# Mutating a minibinder against a bacterial O-acetyl-ADP-ribose deacetylase

A leucine on one helix of the target, a bacterial O-acetyl-ADP-ribose deacetylase, lay beneath three side chains of the starting design, a 65-residue minibinder.

Target sequence: MALSIIYGDITKVKADAIVNAANSSLLGGGGVDGAIHKAAGKELLNECLTLNGCKTGEAKITKGYNLPSKYVIHTVGPVWTKGSKAEMKMLKNCYINSLILAKEYNCKHVVFPLISSGAYGCPKNIALEIAQDTIEEFLSKNDMEVQIILYN

Starting binder sequence: MKYEKMKDFLNALKIFYGEKYSEEDFKRAYENFKKRKKDGTLDEDKLARLIKKGDFEGALKFLLQ

That leucine, Leu45, shared its helix with Lys42, Asn46 and Leu49. The binder's first helix laid Phe9 and Ala12 against it, while Phe56 reached it from the fourth helix. Nearby, the binder's Ile15 met the target's Lys38, its Phe16 met Gly41 and Lys42, and its Lys5 and Asp8 met a loop carrying Ser25 and Leu27.

All structures and binding changes described here were computed by structure prediction, and none was measured. Each mutant was built on and compared with the parent, the best design up to that point. Mutated positions always belong to the binder, and the residues they contact to the target.

## F9W

Phe9, in the first helix, packed against the target's Leu45 and Leu49. With F9W, the modelled complex seemed more loosely bound. The mutant could not be placed confidently on the target, so its contacts were unknown. The larger indole may have fitted poorly over the two leucines.

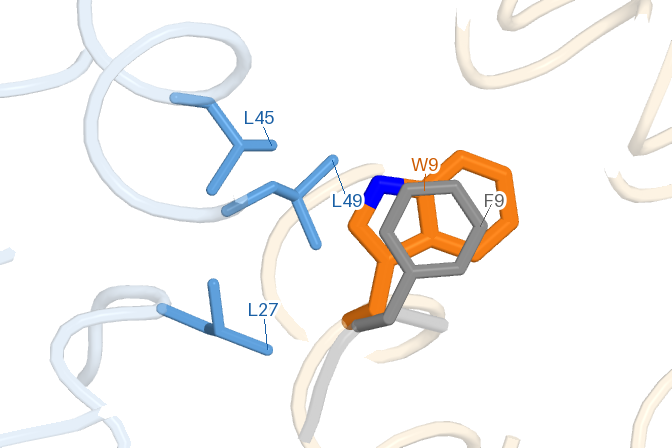
F9W beside the target's Leu27, Leu45 and Leu49, with the old side chain in gray, the new one in orange and target residues in blue. Throughout, dashed lines are the polar contacts of just the one model drawn; some don't hold up in repeat predictions, and the text doesn't count them.

## M1K, D8E and L13I

Asp8 hydrogen-bonded to the target's Ser25, while Met1 grazed Leu49 and Leu13 grazed Leu45. The verdict on these mutations was a predicted loss. No reliable binding mode emerged. A longer acid might have missed the serine, but its effect could not be separated from the other two.

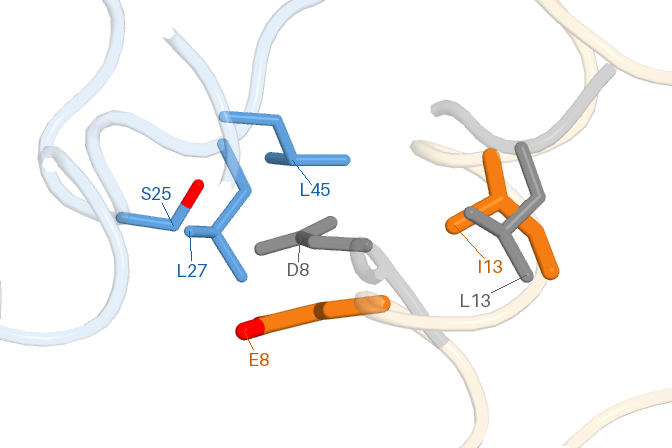
D8E and L13I with the target's Ser25, Leu27 and Leu45.

## K46E

The binder's Lys46, in the third helix, had no lasting contact with the target. In this binder, K46E left predicted binding about the same, and the parent was kept. The glutamate also stayed clear of the target, which probably explained why reversing the charge mattered so little.

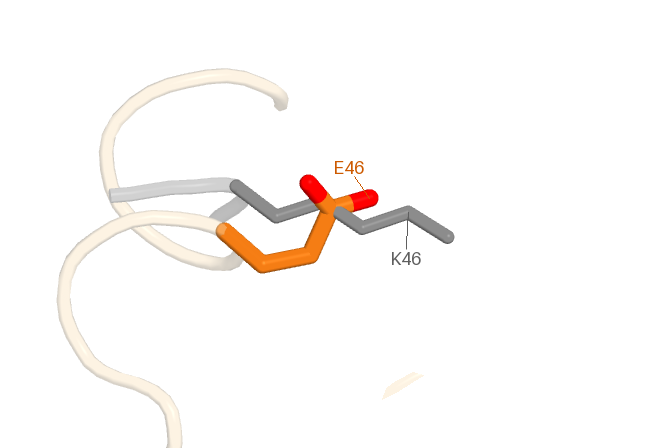
K46E, with no target residue near enough to be drawn.

## L13Y

Leu13, in the first helix, only brushed the target's Leu45. With L13Y, computed affinity decreased relative to the parent, and the binder's position became uncertain. So light an original contact did not explain the loss, although a bulky phenol could have disturbed the binder's own packing.

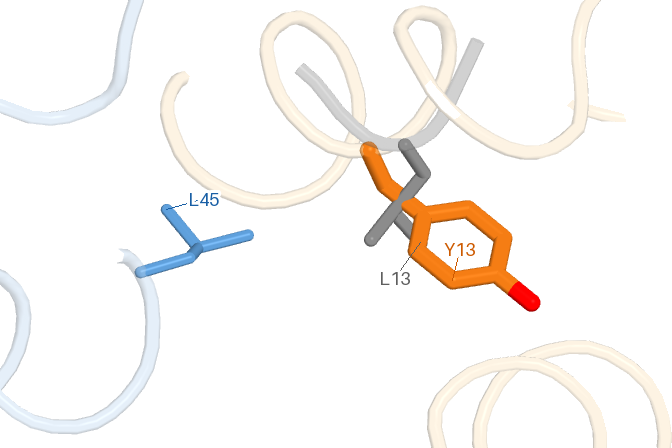
L13Y near the target's Leu45.

## I15R, Y17F and F56Y

Ile15 rested on the target's Lys38, Tyr17 grazed Lys42, and Phe56 covered Lys42, Leu45, Asn46 and Leu49. Predicted binding strength for this mutant was lower than for the parent, with no dependable arrangement of the chains. An arginine beside a lysine, or a hydroxyl among leucines, could each have been unfavorable.

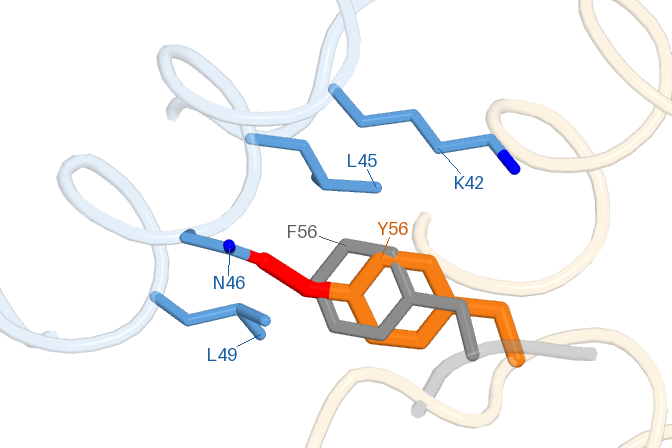
F56Y with the target's Lys42, Leu45, Asn46 and Leu49.

## I15K, K52Q and F56N

This mutant also altered Ile15, on the target's Lys38, and Phe56, on the helix around Leu45, along with the binder's Lys52, which just reached Asn46. The complex was predicted to be more loosely bound, and its geometry was unresolved. Two hydrophobic contact residues had become polar, plausibly at a cost in packing.

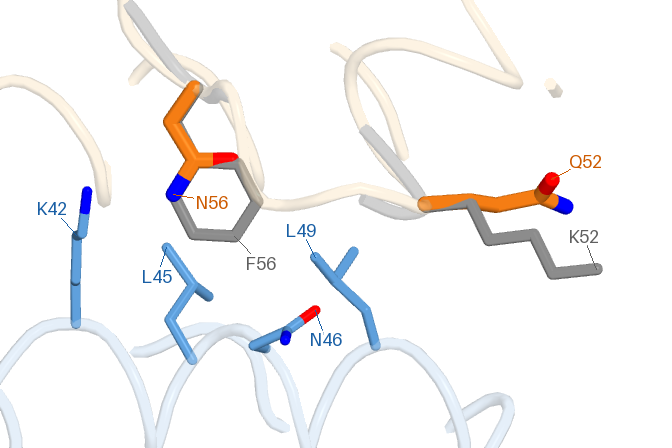
F56N and K52Q laid onto the parent's pose, with the target's Lys42, Leu45, Asn46 and Leu49.

## A12G

The methyl group of Ala12, in the first helix, packed against the target's Leu45. For A12G the verdict was a large predicted gain, and this mutant became the parent.

Gly12 itself only skimmed Leu27, but the binder's Ile15 and Phe16 both gained contact with the target's His37. In the new parent, Ile15 also lay against Gly28 and Gly34. Glycine usually destabilizes a helix, yet having no side chain lets it approach another surface closely. The methyl group had probably acted as a spacer, keeping the next helical turn from settling onto the target.

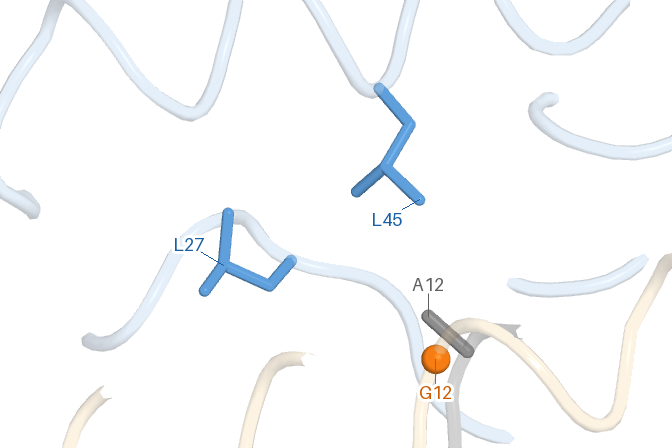
A12G with the target's Leu27 and Leu45.

## K5L, I15L and F56T

In the parent, Lys5 hydrogen-bonded to the target's Asn52 and the backbone of Leu49. Ile15 touched Gly28, Gly34, His37 and Lys38, and Phe56 still spanned Lys42 to Leu49. Together, the three mutations reduced predicted binding.

Leu5 packed on Ser25, Leu27 and Asn52 without the hydrogen bonds, Leu15 kept only His37 and Lys38, and Thr56 kept only Asn46. The binder's Phe16 also left His37. Met1 gained packing on Leu49, and Asp8 gained a hydrogen bond to Ser25 and contact with Leu27, but these apparently did not make up for the losses.

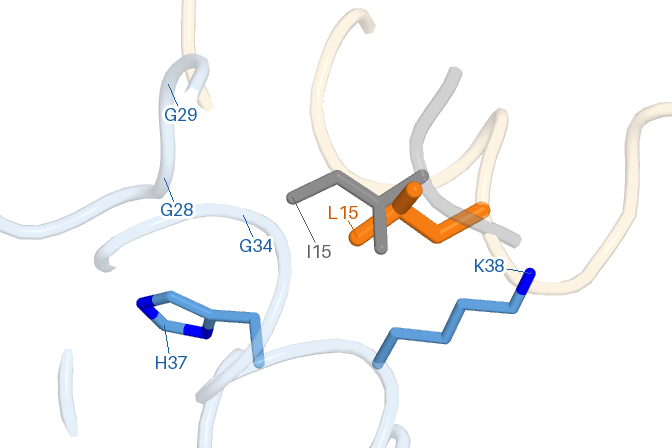
I15L with the target's Gly28, Gly29, Gly34, His37 and Lys38.

## M1Y, F16M and F56M

Met1 lightly touched the target's Leu49, Phe16 lay across His37, Gly41, Lys42 and Leu45, and Phe56 covered the adjoining helical surface. Predicted affinity for this mutant fell far below the parent's, and no trustworthy placement was found. Flexible methionines may have been poor substitutes for two flat, rigid rings, though the tyrosine could also have contributed.

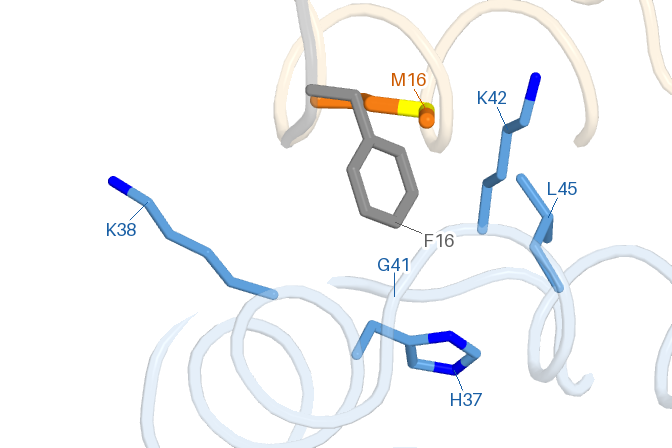
F16M laid onto the parent's pose, with the target's His37, Lys38, Gly41, Lys42 and Leu45.

## F9W, G12F and F56Y

Phe9 and Phe56 shared the target's Leu45 and Leu49, while Gly12 skimmed Leu27. Computed binding strength was much lower for this mutant than for the parent, and its docking was uncertain. All three residues had grown. Crowding seemed especially likely at position 12, where even a methyl group had been a burden.

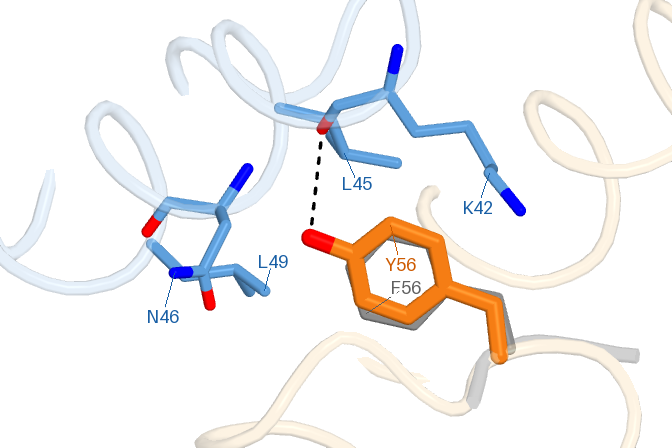
F56Y with the target's Lys42, Leu45, Asn46 and Leu49.

## D8I, F16Y and F56Y

Asp8 packed against the target's Ser25, and Phe16 and Phe56 both touched Lys42 and Leu45. With these mutations, the modelled complex seemed far more loosely bound and had no well-defined arrangement. Burying two hydroxyls without partners would be costly, but the loss of the polar residue beside Ser25 was another possible cause.

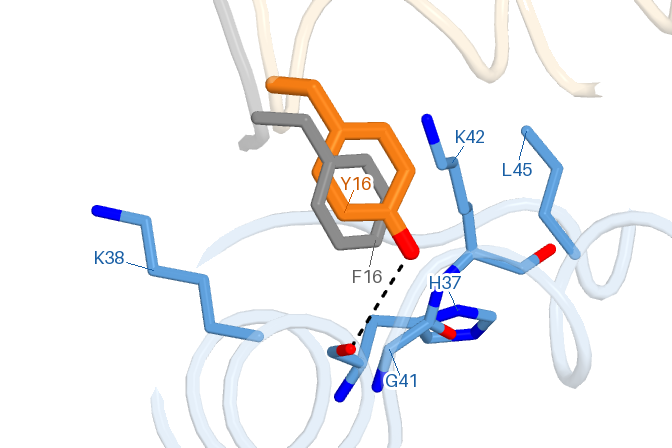
F16Y with the target's His37, Lys38, Gly41, Lys42 and Leu45.

## F56L

Phe56 packed on the target's Lys42, Leu45, Asn46 and Leu49. The verdict on F56L alone was a large predicted loss. Leu56 retained only Lys42, and the binder's Ile15 slipped off Gly34. Hydrophobicity was evidently not enough here, and the reach and broad face of the ring seemed necessary to cover this stretch of helix.

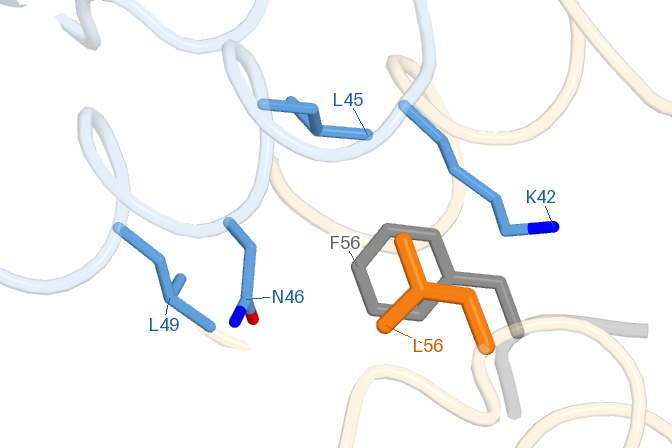
F56L with the target's Lys42, Leu45, Asn46 and Leu49.

## K5V, G12E and E57D

Lys5 donated hydrogen bonds to the target's Asn52 and the Leu49 backbone, Gly12 lay close to Leu27, and Glu57 made no persistent contact. In this binder, the combination sharply reduced predicted binding, leaving no credible model of the interface. A charged side chain in the tight space at position 12 was a plausible cause, although it was not tested alone.

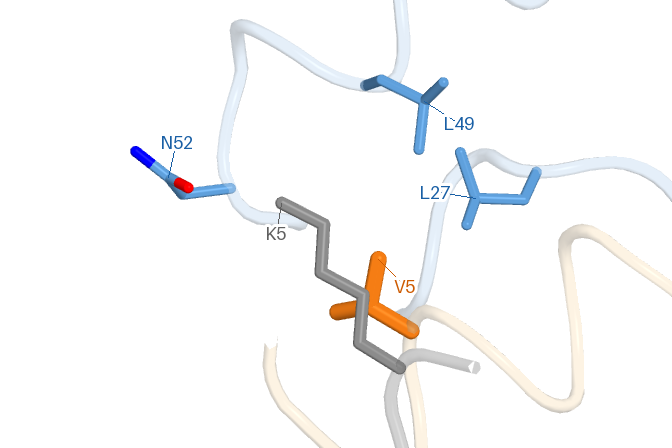
K5V with the target's Leu27, Leu49 and Asn52.

## F9Y, I15L and F56L

Phe9 sat on the target's Leu45 and Leu49, Ile15 reached from Gly28 to Lys38, and Phe56 lay along the Leu45 helix. Computed affinity decreased greatly relative to the parent, and the new contacts could not be assigned. F56L had already been very costly by itself, so this mutant revealed little about the other two mutations.

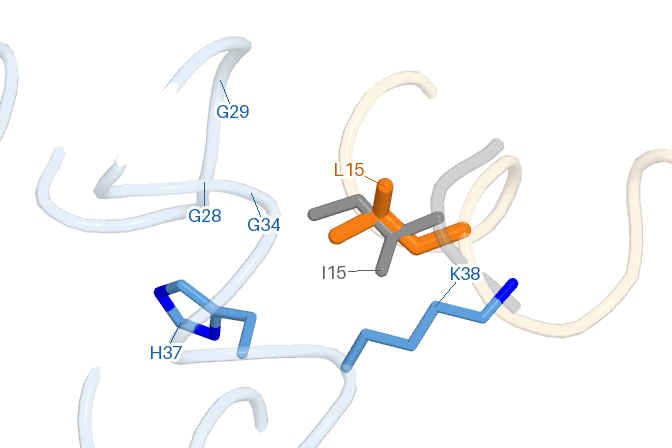
I15L with the target's Gly28, Gly29, Gly34, His37 and Lys38.

## K5V, E24A and G54V

Lys5 formed its hydrogen bonds to the target's Leu49 and Asn52, and Glu24, in the second helix, had no regular partner on the target. Gly54, in a loop, hydrogen-bonded through its backbone to Lys42. Predicted binding strength for this mutant was far higher than for the parent, and all three mutations were carried forward.

Val54 packed against Lys42 and Asn46, Val5 lightly touched Leu27 and Leu49, and Ala24 stayed away from the interface. The binder's Asp8 gained contact with Leu27, while Phe56 lost Leu49. Packing by Val54 against the aliphatic stem of Lys42 may have helped, but no single mutation could be credited. The hydrogen bonds of Lys5 were dispensable in this setting, which suggested that K5V had not been the main problem when combined with G12E and E57D.

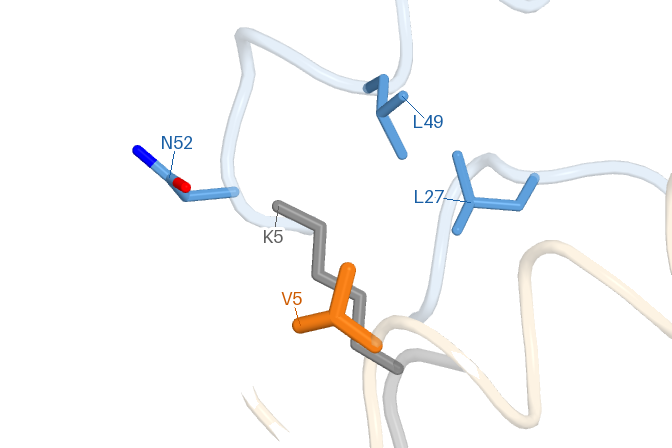
K5V with the target's Leu27, Leu49 and Asn52.

## G12A, E23D and K35R

In the new parent, Gly12 grazed the target's Leu27 and Leu45, while Glu23 and Lys35, in the second helix, lay outside the interface. With these mutations, the predicted complex seemed much more loosely bound. Ala12 packed on Leu45, but the binder's Ile15 lost Gly28 and His37. Asp23 and Arg35 made no stable target contacts, pointing to the restored methyl group as the likely cause.

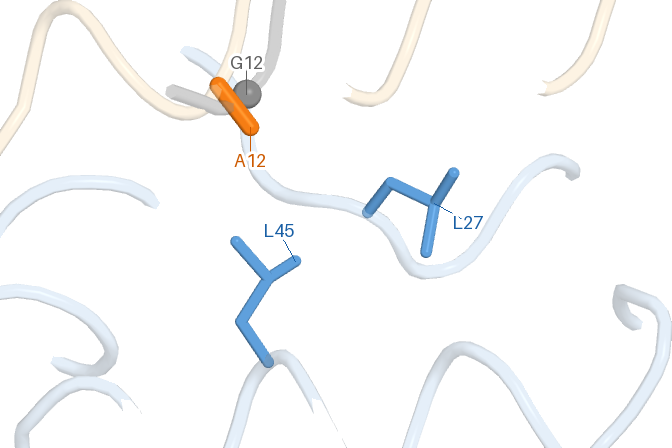
G12A with the target's Leu27 and Leu45.

## G12A

Here Gly12, lightly touching the target's Leu27 and Leu45, was the only residue changed. The verdict was a large predicted loss. Ala12 again packed on Leu45, while Ile15 lost Gly28 and His37 and Phe16 also lost His37. This mirrored A12G and supported the spacer interpretation: one added contact appeared to cost several others farther along the helix.

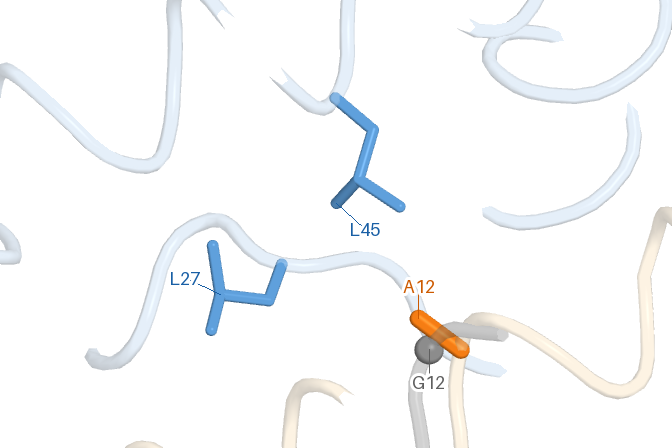
G12A alone, with the target's Leu27 and Leu45.

## D8F, I15H and F16I

Asp8 packed on the target's Ser25 and Leu27, Ile15 on Gly28, Gly34, His37 and Lys38, and Phe16 on His37, Lys38, Gly41, Lys42 and Leu45. In this binder, the three mutations greatly reduced predicted binding.

Phe8 touched the same residues as the aspartate. His15 hydrogen-bonded to the Gly29 backbone but kept only Gly34 and Lys38, and Ile16 kept only Gly41, Lys42 and Leu45. Neither packed on the target's His37, a loss that the new hydrogen bond apparently could not offset, although the individual effects were not separated.

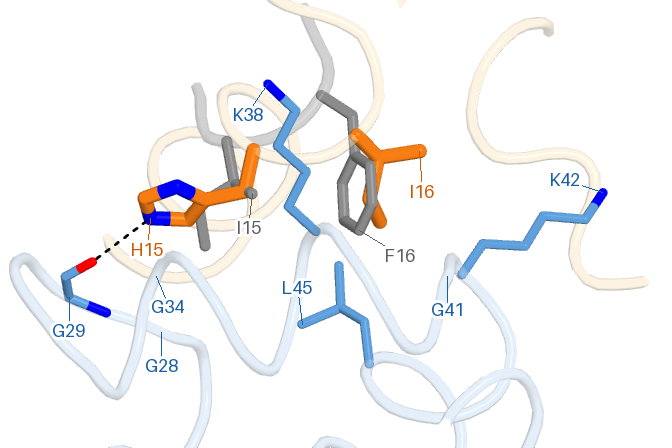
F16I and I15H with the target's Gly28, Gly29, Gly34, Lys38, Gly41, Lys42 and Leu45.

## The final design and what the target favored

The best design carried K5V, A12G, E24A and G54V. It was predicted to bind far better than the starting design, with a confidently modelled interface.

Final binder sequence: MKYEVMKDFLNGLKIFYGEKYSEADFKRAYENFKKRKKDGTLDEDKLARLIKKVDFEGALKFLLQ

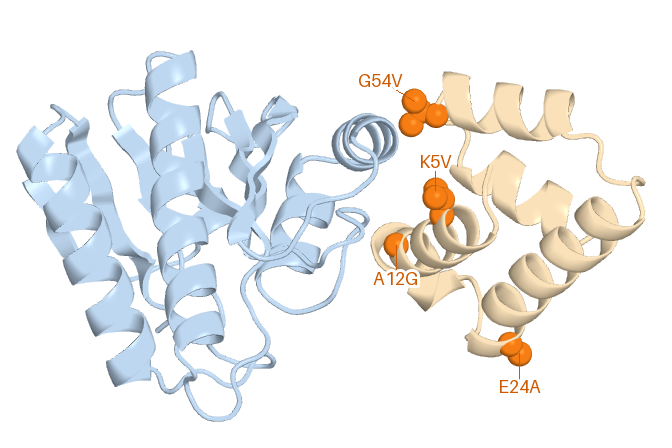
The final complex, with the target in pale blue, the binder in pale orange and the side chains that differ from the start as orange spheres.

The predictions favored a binder whose first helix lay close to the target. Glycine at position 12 appeared to permit this, letting Ile15 reach the target's Gly28, Gly34, His37 and Lys38, and Phe16 span His37 to Leu45. They also favored phenylalanine at position 9, over Leu45 and Leu49, and at position 56, over Lys42, Leu45 and Asn46. Support for Ile15 and Phe16 was less direct, since they were changed only in combination. At the edges, the preferred design placed Met1 on Leu49, Asp8 on Ser25 and Leu27, and small hydrophobic valines at positions 5 and 54.

The predictions argued against any side chain at position 12, a smaller aliphatic residue at 56, tryptophan at 9 and tyrosine at 13. Every mutant with a polar or charged replacement at 15, 16 or 56 also fared worse. Overall, they favored close, largely nonpolar packing from the target's His37 to Leu49, even at the expense of peripheral hydrogen bonds.